# Fitting a nanobody to a Sel1 repeat protein

A tryptophan sits beside a phenylalanine on one helix of this target, a Sel1 repeat family protein from the PVC group of bacteria. The site around it also takes in several tyrosines and a run of three aspartates. What follows is a ranked series of nanobody variants against that surface. Every structure and binding outcome was computed, and none was measured.

Target sequence: MGARESELTKLRKRAEAGDASTQYQLGCMYYEGQGVERDYAEALKWYRLAAAQGHNSGLCDVGYCYRNGHGVEQDYAKAIPYYQQAADQGCPTGAFWLAYAYEYGQGVKKDIKKAKHWYQIARSRGDDDAAAALQRLGDE

Starting nanobody: QLQLVESGGGLVQAGGSMRLSCAASYNKRIRWMGWHRQAPGKQRELVAKILEDWTNYADSVKGRFTISRDNTKNTVYLQMNSLKVEDTAVYYCAASLRLGSSTYWGQGTQVTVSS

Modelled complex:
């Protein structure tokens, strides 16, 4: 209890000081309920701070929160710019979710050609779920 | 392809110690790694999980088991001390790459604790 509270206090102070990686970690802790009571709204607050600094996983997790209505009203369209920025910065996760959005028309008009394009990018960046999606969609 | 390969396991006397290892087959960023176990006739349960730098343990193993991670090898370890007969189970390595990712599972390794 005391040792964990001291570690949480140090982590929170570093996050409040603007460290993007620590902001992302704190977001993950609230999202999972790790060392704190689960709180999606608090998680999203920290993810947004990391995302505002261009943190790739932070961007992706803000998008995921919008996609699923976690800590915010569900909105596929609001997720898209977060995935797009992460994808543009080379993040495989951003490319994967952007491709998924095009495949199923979530927040964008359904477009299988664009979906395959972004899945191919995610696969080239090491995303095995994207590789599986390309197999499912058939490569021509 | 992400594959998880467990090593360690086997037979140990009650009160003894054992260390399990699990290596990911390629060096990708992995959001969390951990260990689950399944005893005969029971459901699979979380044993320990490491997410970034934060660890989480099942109540039944707190103070006896320690999870750790080697970031340079994408390998997770489970140090099991003060083993009890009820720790007998198949232990499965688990990992997730990101939010929304499927959980990847190893094939499992048997741990048997004899009295």
């Amino acid at each position: 209890m005391g040792a964990r509270e001291s570690e949480l206090t140090k982590l929170r102070k570093r996050a409040e000081a603007g460290d993007a990686s620590t902001q992302y970690q704190l977001g993950c802790m609230y999202y999972e309920g790790q060392g704190v009571e689960r709180d999606y709204a608090e998680a999203l607050k920290w993810y947004r701070l990391a995302a505002a600094q261009g943190h790739n996983s932070g961007l992706c997790d803000v998008g995921y929160c919008y996609r699923n209505g976690h800590g915010v009203e569900q909105d596929y369209a609001k997720a898209i710019p977060y995935y797009q920025q992460a994808a543009d910065q080379g993040c495989p996760t951003g490319a994967f979710w952007l491709a998924y959005a095009y495949e199923y028309g979530q927040g964008v008009k359904k477009d299988i050609k664009k979906a395959k394009h972004w899945y191919q990018i995610a696969r080239s960046r090491g995303d095995d779920d994207a590789a599986a999606a390309l197999q499912r969609l058939g490569d021509e | 392809q992400l594959q998880l390969v467990e090593s360690g396991g086997g037979l140990v006397q009650a009160g003894g110690s054992m260390r399990l290892s699990c290596a990911a087959s390629y060096n990708k960023r992995i959001r969390w790694m951990g260990w689950h176990r399944q005893a005969p006739g029971k459901q699979r349960e979380l044993v320990a999980k490491i997410l970034e730098d934060w660890t989480n343990y099942a109540d039944s193993v707190k103070g006896r088991f320690t999870i750790s991670r080697d970031n340079t090898k994408n390998t997770v370890y489970l140090q099991m001390n003060s083993l009890k007969v009820e720790d007998t189970a198949v232990y499965y390595c688990a990992a997730s790459l990101r939010l929304g990712s499927s959980t990847y599972w190893g094939q499992g390794t048997q741990v048997t604790v004899s009295s």

Residues are numbered sequentially along each chain, not by an antibody scheme. Each round made one change to the baseline, the best design up to that point.

## CDR1 and the end of CDR3

Round 1 made the change R31H in CDR1, where the binder's arginine formed a salt bridge with target E32. The predicted binding was weaker than the baseline's. The variant could not be placed on the target with confidence, and R31 stayed. Histidine is shorter and mostly uncharged, so it likely made a poor partner for the glutamate.

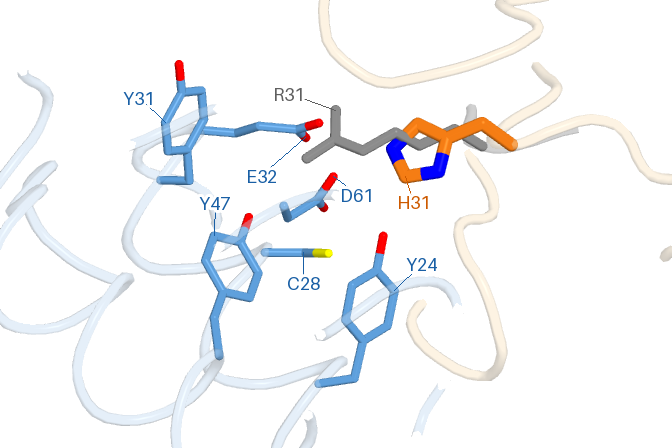
R31H near target Y31, E32 and D61, with the old side chain in gray, the new one in orange and target residues in blue. Throughout, dashed lines are the polar contacts of just the one model drawn; only those that persist from model to model count as bonds in the text.

Round 2 tried Y104H in CDR3, replacing a tyrosine that hydrogen-bonded to target D129. In silico, affinity was on par with the baseline. The histidine made no lasting contact, which suggested that the bond contributed little in this design. Y104 was retained.

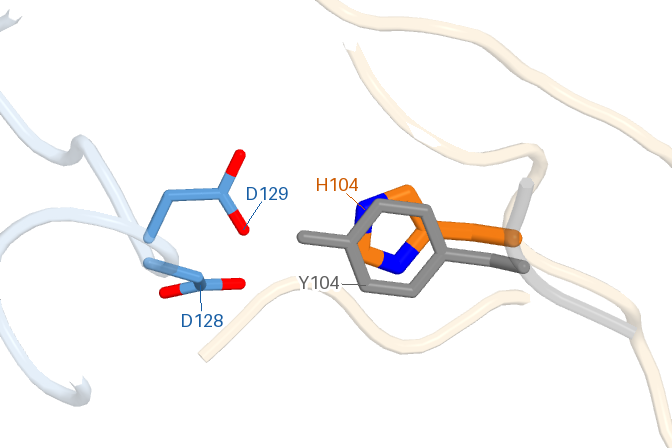
Y104H beside target D128 and D129.

## CDR2 at the target's first helix

Round 3 introduced T55Q at a binder position with a backbone hydrogen bond to target R4. By the prediction, this probably left the binder holding on more tightly, and Q55 joined the baseline. The backbone bond persisted while its neighbors gained contacts: binder L51 met target Q34, binder E52 met target Y24, and binder N56 hydrogen-bonded to Q34. Removing threonine's branched side chain may have let the whole loop settle closer.

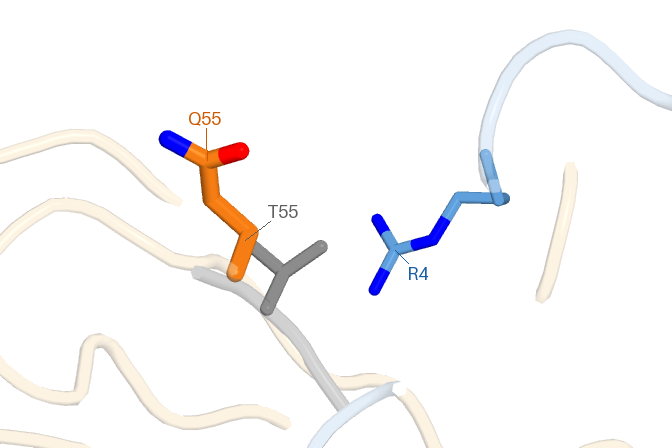
T55Q next to target R4.

## The middle of the site

Round 4 tested L99A in CDR3, where the leucine rested against target Y31, D61 and Y64. The computed verdict was much weaker binding. No reliable pose emerged, and L99 stayed. Alanine's lone methyl group presumably could not cover the tyrosine surfaces that leucine had reached.

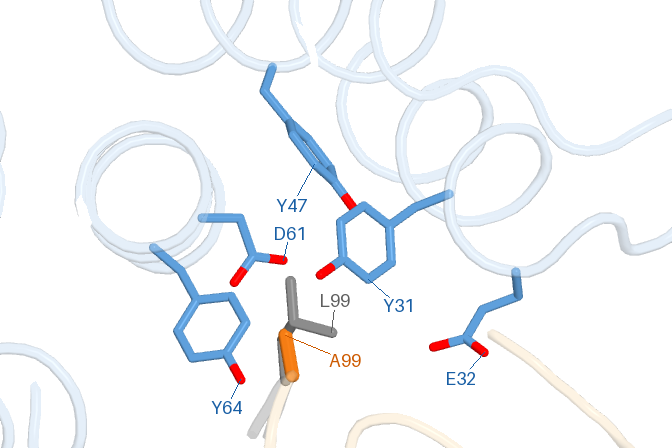
L99A among target Y31, D61 and Y64.

## Around the aspartate run

Round 5 brought K28F to CDR1, whose lysine only grazed target R125. Modelled affinity improved over the baseline, and F28 was carried forward. The ring lay against target P92 and R125, likely a better match than a positive lysine beside an arginine.

Elsewhere, binder R98 gained a hydrogen bond to target T93 but stopped packing against D129. Binder Y104 settled onto target D128, and binder Y26 lost a hydrogen bond to the backbone of target G126.

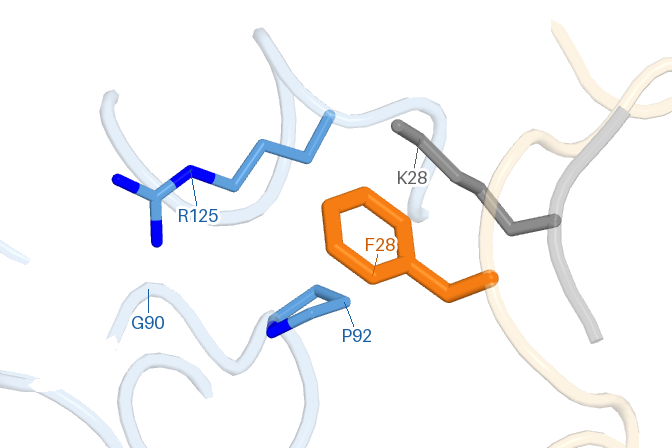
K28F with target G90, P92 and R125.

Round 6 made S101G in CDR3, replacing a serine that hydrogen-bonded to target D129. The binder was expected to bind far more tightly, and G101 entered the baseline. Glycine merely brushed D129, so the contacts did not explain the gain. The loop may have needed glycine's backbone freedom, or the room left by having no side chain.

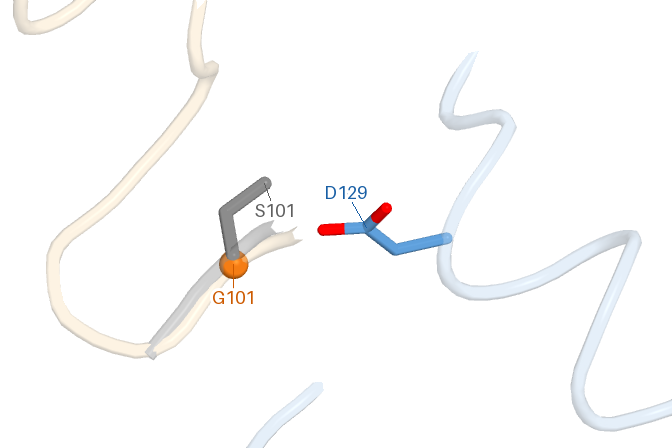
S101G beside target D129.

Round 7 tried R98W. This CDR3 arginine formed salt bridges with target D127 and D129, hydrogen-bonded to T93, and lay across T93, F96 and W97. Binding was predicted to weaken sharply, so R98 stayed.

The tryptophan touched target C60, Y64, T93 and W97 in a shifted pose. Binder R29 now paired with D127 and D129, while binder L2 and Y26 came away from target D128 and G126, respectively. The broad double ring probably could not fit where arginine had been.

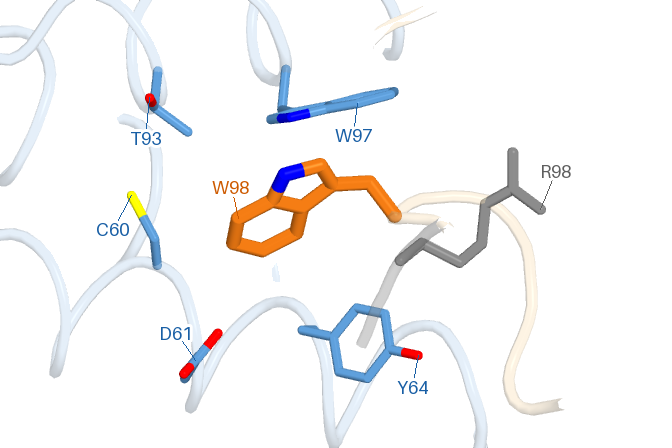
R98W near target C60, Y64, T93 and W97, with the old binder laid onto the new pose.

## The CDR2 turn

Round 8 tested D53G, at a binder aspartate in only faint contact with target Q25. Computed affinity was about level with the baseline, which kept D53. Glycine skimmed target E7 and Q25, and binder E52 gained a backbone hydrogen bond to Q25. The aspartate side chain seemed to contribute little.

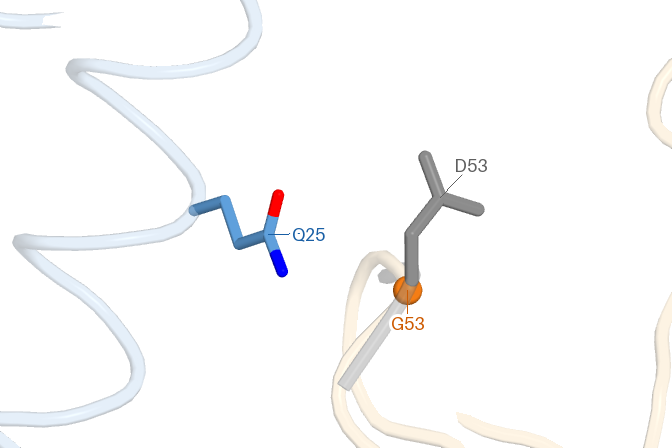
D53G next to target Q25.

## The center of CDR3

Round 9 made L99Y, at the leucine lying against target Y31, D61 and Y64. The prediction pointed to a much looser hold. The variant had no trustworthy pose, and L99 remained. With both alanine and tyrosine faring badly, this spot appeared to need a medium-sized nonpolar side chain.

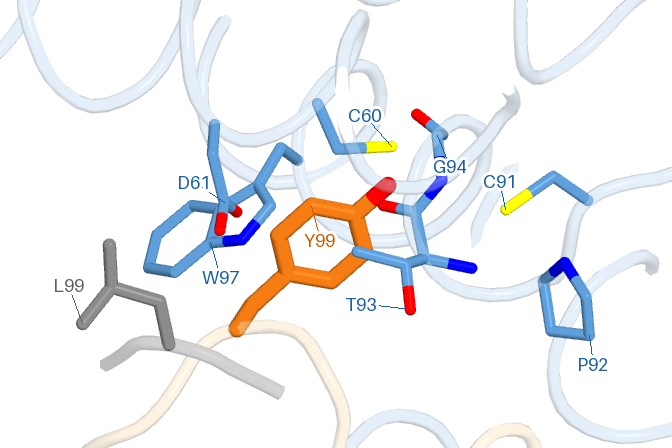
L99Y laid onto the earlier design's pose, near target C60, D61, T93 and W97.

Round 10 introduced G101R, where glycine had scarcely reached target D129. Predicted binding fell far below the baseline's, and G101 stayed. Yet the arginine formed salt bridges with target D127 and D129 and leaned on F96 and W97. Binder W32 also gained a contact, while binder L2, L51 and W54 lost packing against target D128, E32 and L8, respectively. Making room for the side chain may have cost more than its attractive contacts repaid.

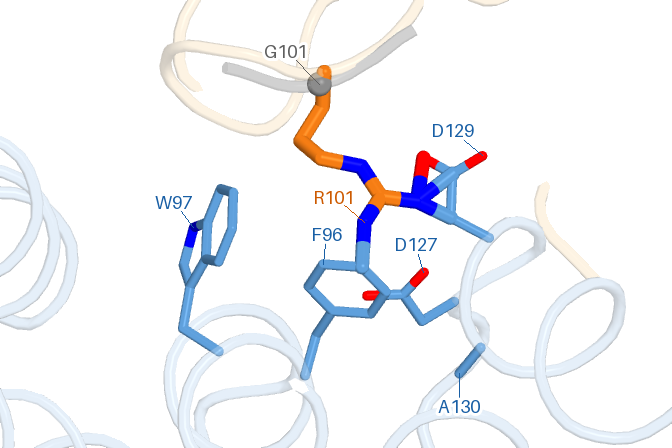
G101R with target F96, W97, D127 and D129.

## Both ends of CDR1

Round 11 tried Y26F, removing the hydroxyl from a binder tyrosine that sat against target G126 and D127. In silico, affinity declined relative to the baseline, so Y26 was kept. Phenylalanine made only glancing contact with target G126 and D128. The hydroxyl likely helped seat the ring on this polar loop.

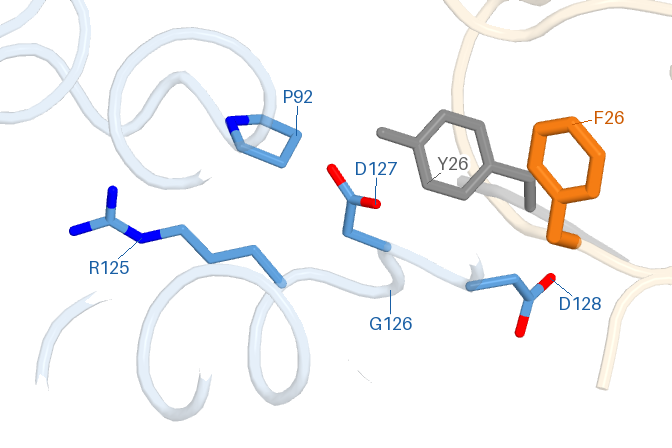
Y26F beside target G126, D127 and D128.

Round 12 tested R31Y, at the arginine paired with target E32. The variant was expected to bind far less tightly and was set aside. The tyrosine hydrogen-bonded to target D128 instead, while binder E52 lost its packing with target Q25, and binder W54 with target R4 and E7. Without the salt bridge, the neighboring CDR2 may have been less well anchored.

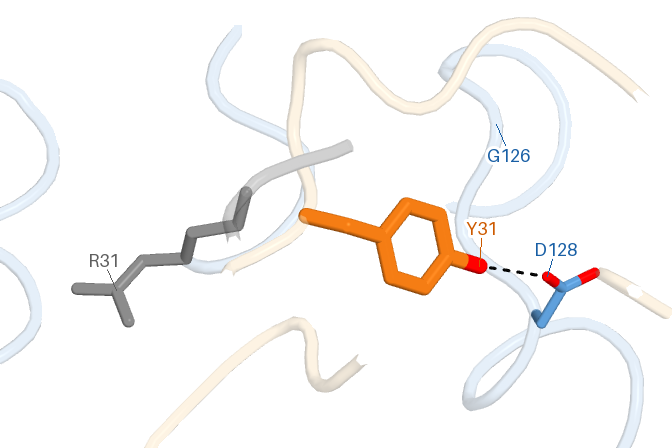
R31Y near target G126 and D128, with the old binder laid onto the new pose.

## CDR3 on the aromatic helix

Round 13 made R98Y, at the arginine that spanned target T93, F96 and W97 and bridged to D127 and D129. The computed verdict was essentially no change, and the baseline kept R98.

Tyrosine covered the same three helix residues and hydrogen-bonded to D127. Binder S102 gained a backbone hydrogen bond to D129, while binder Y104 traded its bonds to D129 for one to the backbone of target D128. Positive charge thus seemed dispensable at position 98 if the side chain fitted the helix and offered the aspartates a polar tip.

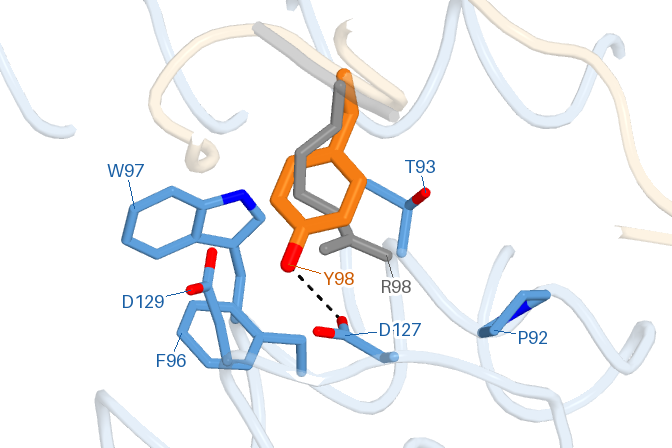
R98Y with target T93, F96, W97 and D127.

## CDR1 and CDR2 along the glutamate's helix

Round 14 introduced R31S, again at the binder's salt bridge to target E32. Modelled affinity dropped steeply, and R31 stayed. Serine found no stable partner, and binder Q55 lost its backbone bond to target R4. Like histidine and tyrosine, serine lacks arginine's combination of reach and positive charge, the likely requirement here.

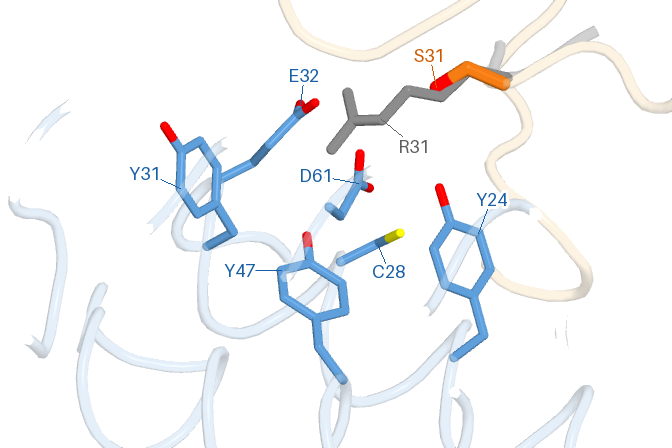
R31S near target Y31, E32 and D61.

Round 15 tried D53S, at the CDR2 aspartate that brushed target Q25. By the prediction, the binder probably held on about as tightly, and D53 was left in place. Serine, like glycine, only grazed target E7 and Q25, consistent with a tolerant position at the rim of the interface.

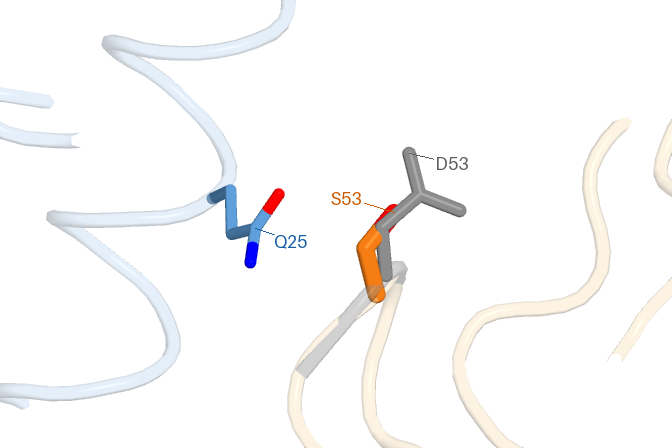
D53S next to target Q25.

## CDR3 facing the aspartates

Round 16 tested G101N, at the glycine lightly touching target D129. Binding was predicted to be much weaker, so G101 remained. Asparagine hydrogen-bonded to D129, but binder Y104 lost its bond to that residue's backbone, and binder L2 and W54 each lost some packing. Serine, arginine and asparagine all bonded to D129 and all ranked far below glycine, suggesting that loop shape mattered more than the bond.

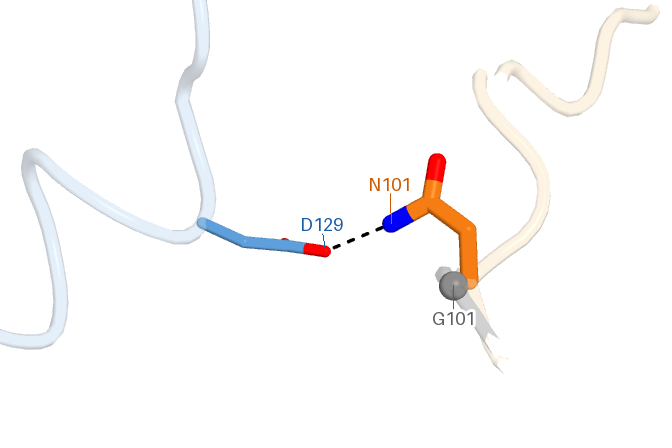
G101N beside target D129.

Round 17 made Y104A. In this baseline, the tyrosine lay against target D128 and D129 and hydrogen-bonded to both the side chain and backbone of D129. In silico, affinity declined, and Y104 stayed. Alanine kept no steady contact, and binder W54 slipped off target Q34. Histidine had also lost contact here without a penalty, so either a ring helped in itself or the tyrosine mattered more once its contacts had grown.

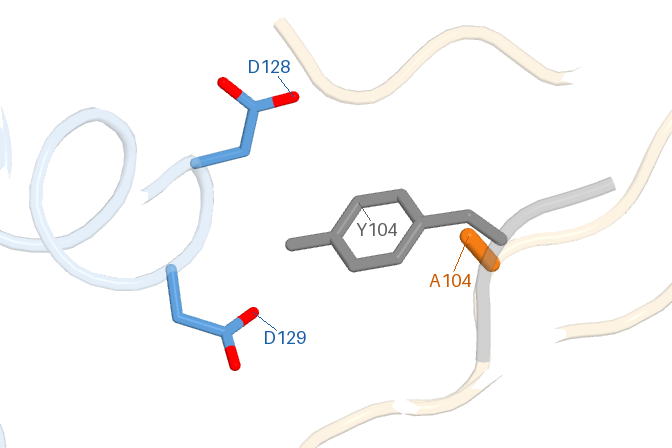
Y104A beside target D128 and D129.

## The interface as a whole

The best design combined K28F, T55Q and S101G, and its predicted binding was far better than that of the starting nanobody.

Final nanobody: QLQLVESGGGLVQAGGSMRLSCAASYNFRIRWMGWHRQAPGKQRELVAKILEDWQNYADSVKGRFTISRDNTKNTVYLQMNSLKVEDTAVYYCAASLRLGGSTYWGQGTQVTVSS

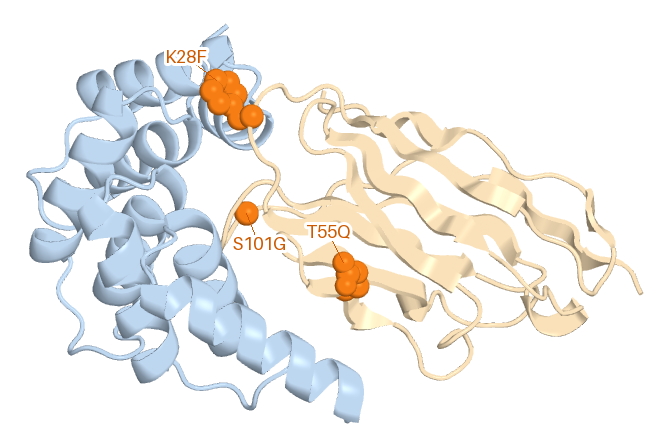
The final complex, with the target in pale blue, the binder in pale orange and the side chains that differ from the start as orange spheres.

The predictions favored a binder with a long, positive arginine at 31 for target E32, a medium-sized leucine at 99 against target Y31 and Y64, and glycine at 101. Position 98 accepted arginine or tyrosine, each lying across target F96 and W97 with a polar tip at D127.

Around that core, they favored aromatic side chains: binder F28 on target P92 and R125, and binder Y26 and Y104 along the aspartate run. In CDR2, glutamine outranked threonine at 55, and position 53 tolerated small replacements. Binder W54 made broad contact, though it was never varied.

The changes to avoid, by these predictions, were giving up the arginine at 31, shrinking or enlarging the leucine at 99, putting tryptophan at 98, and trimming Y26 to phenylalanine or Y104 to alanine. So was adding a side chain at 101, even one that offered the target a new hydrogen bond or salt bridge.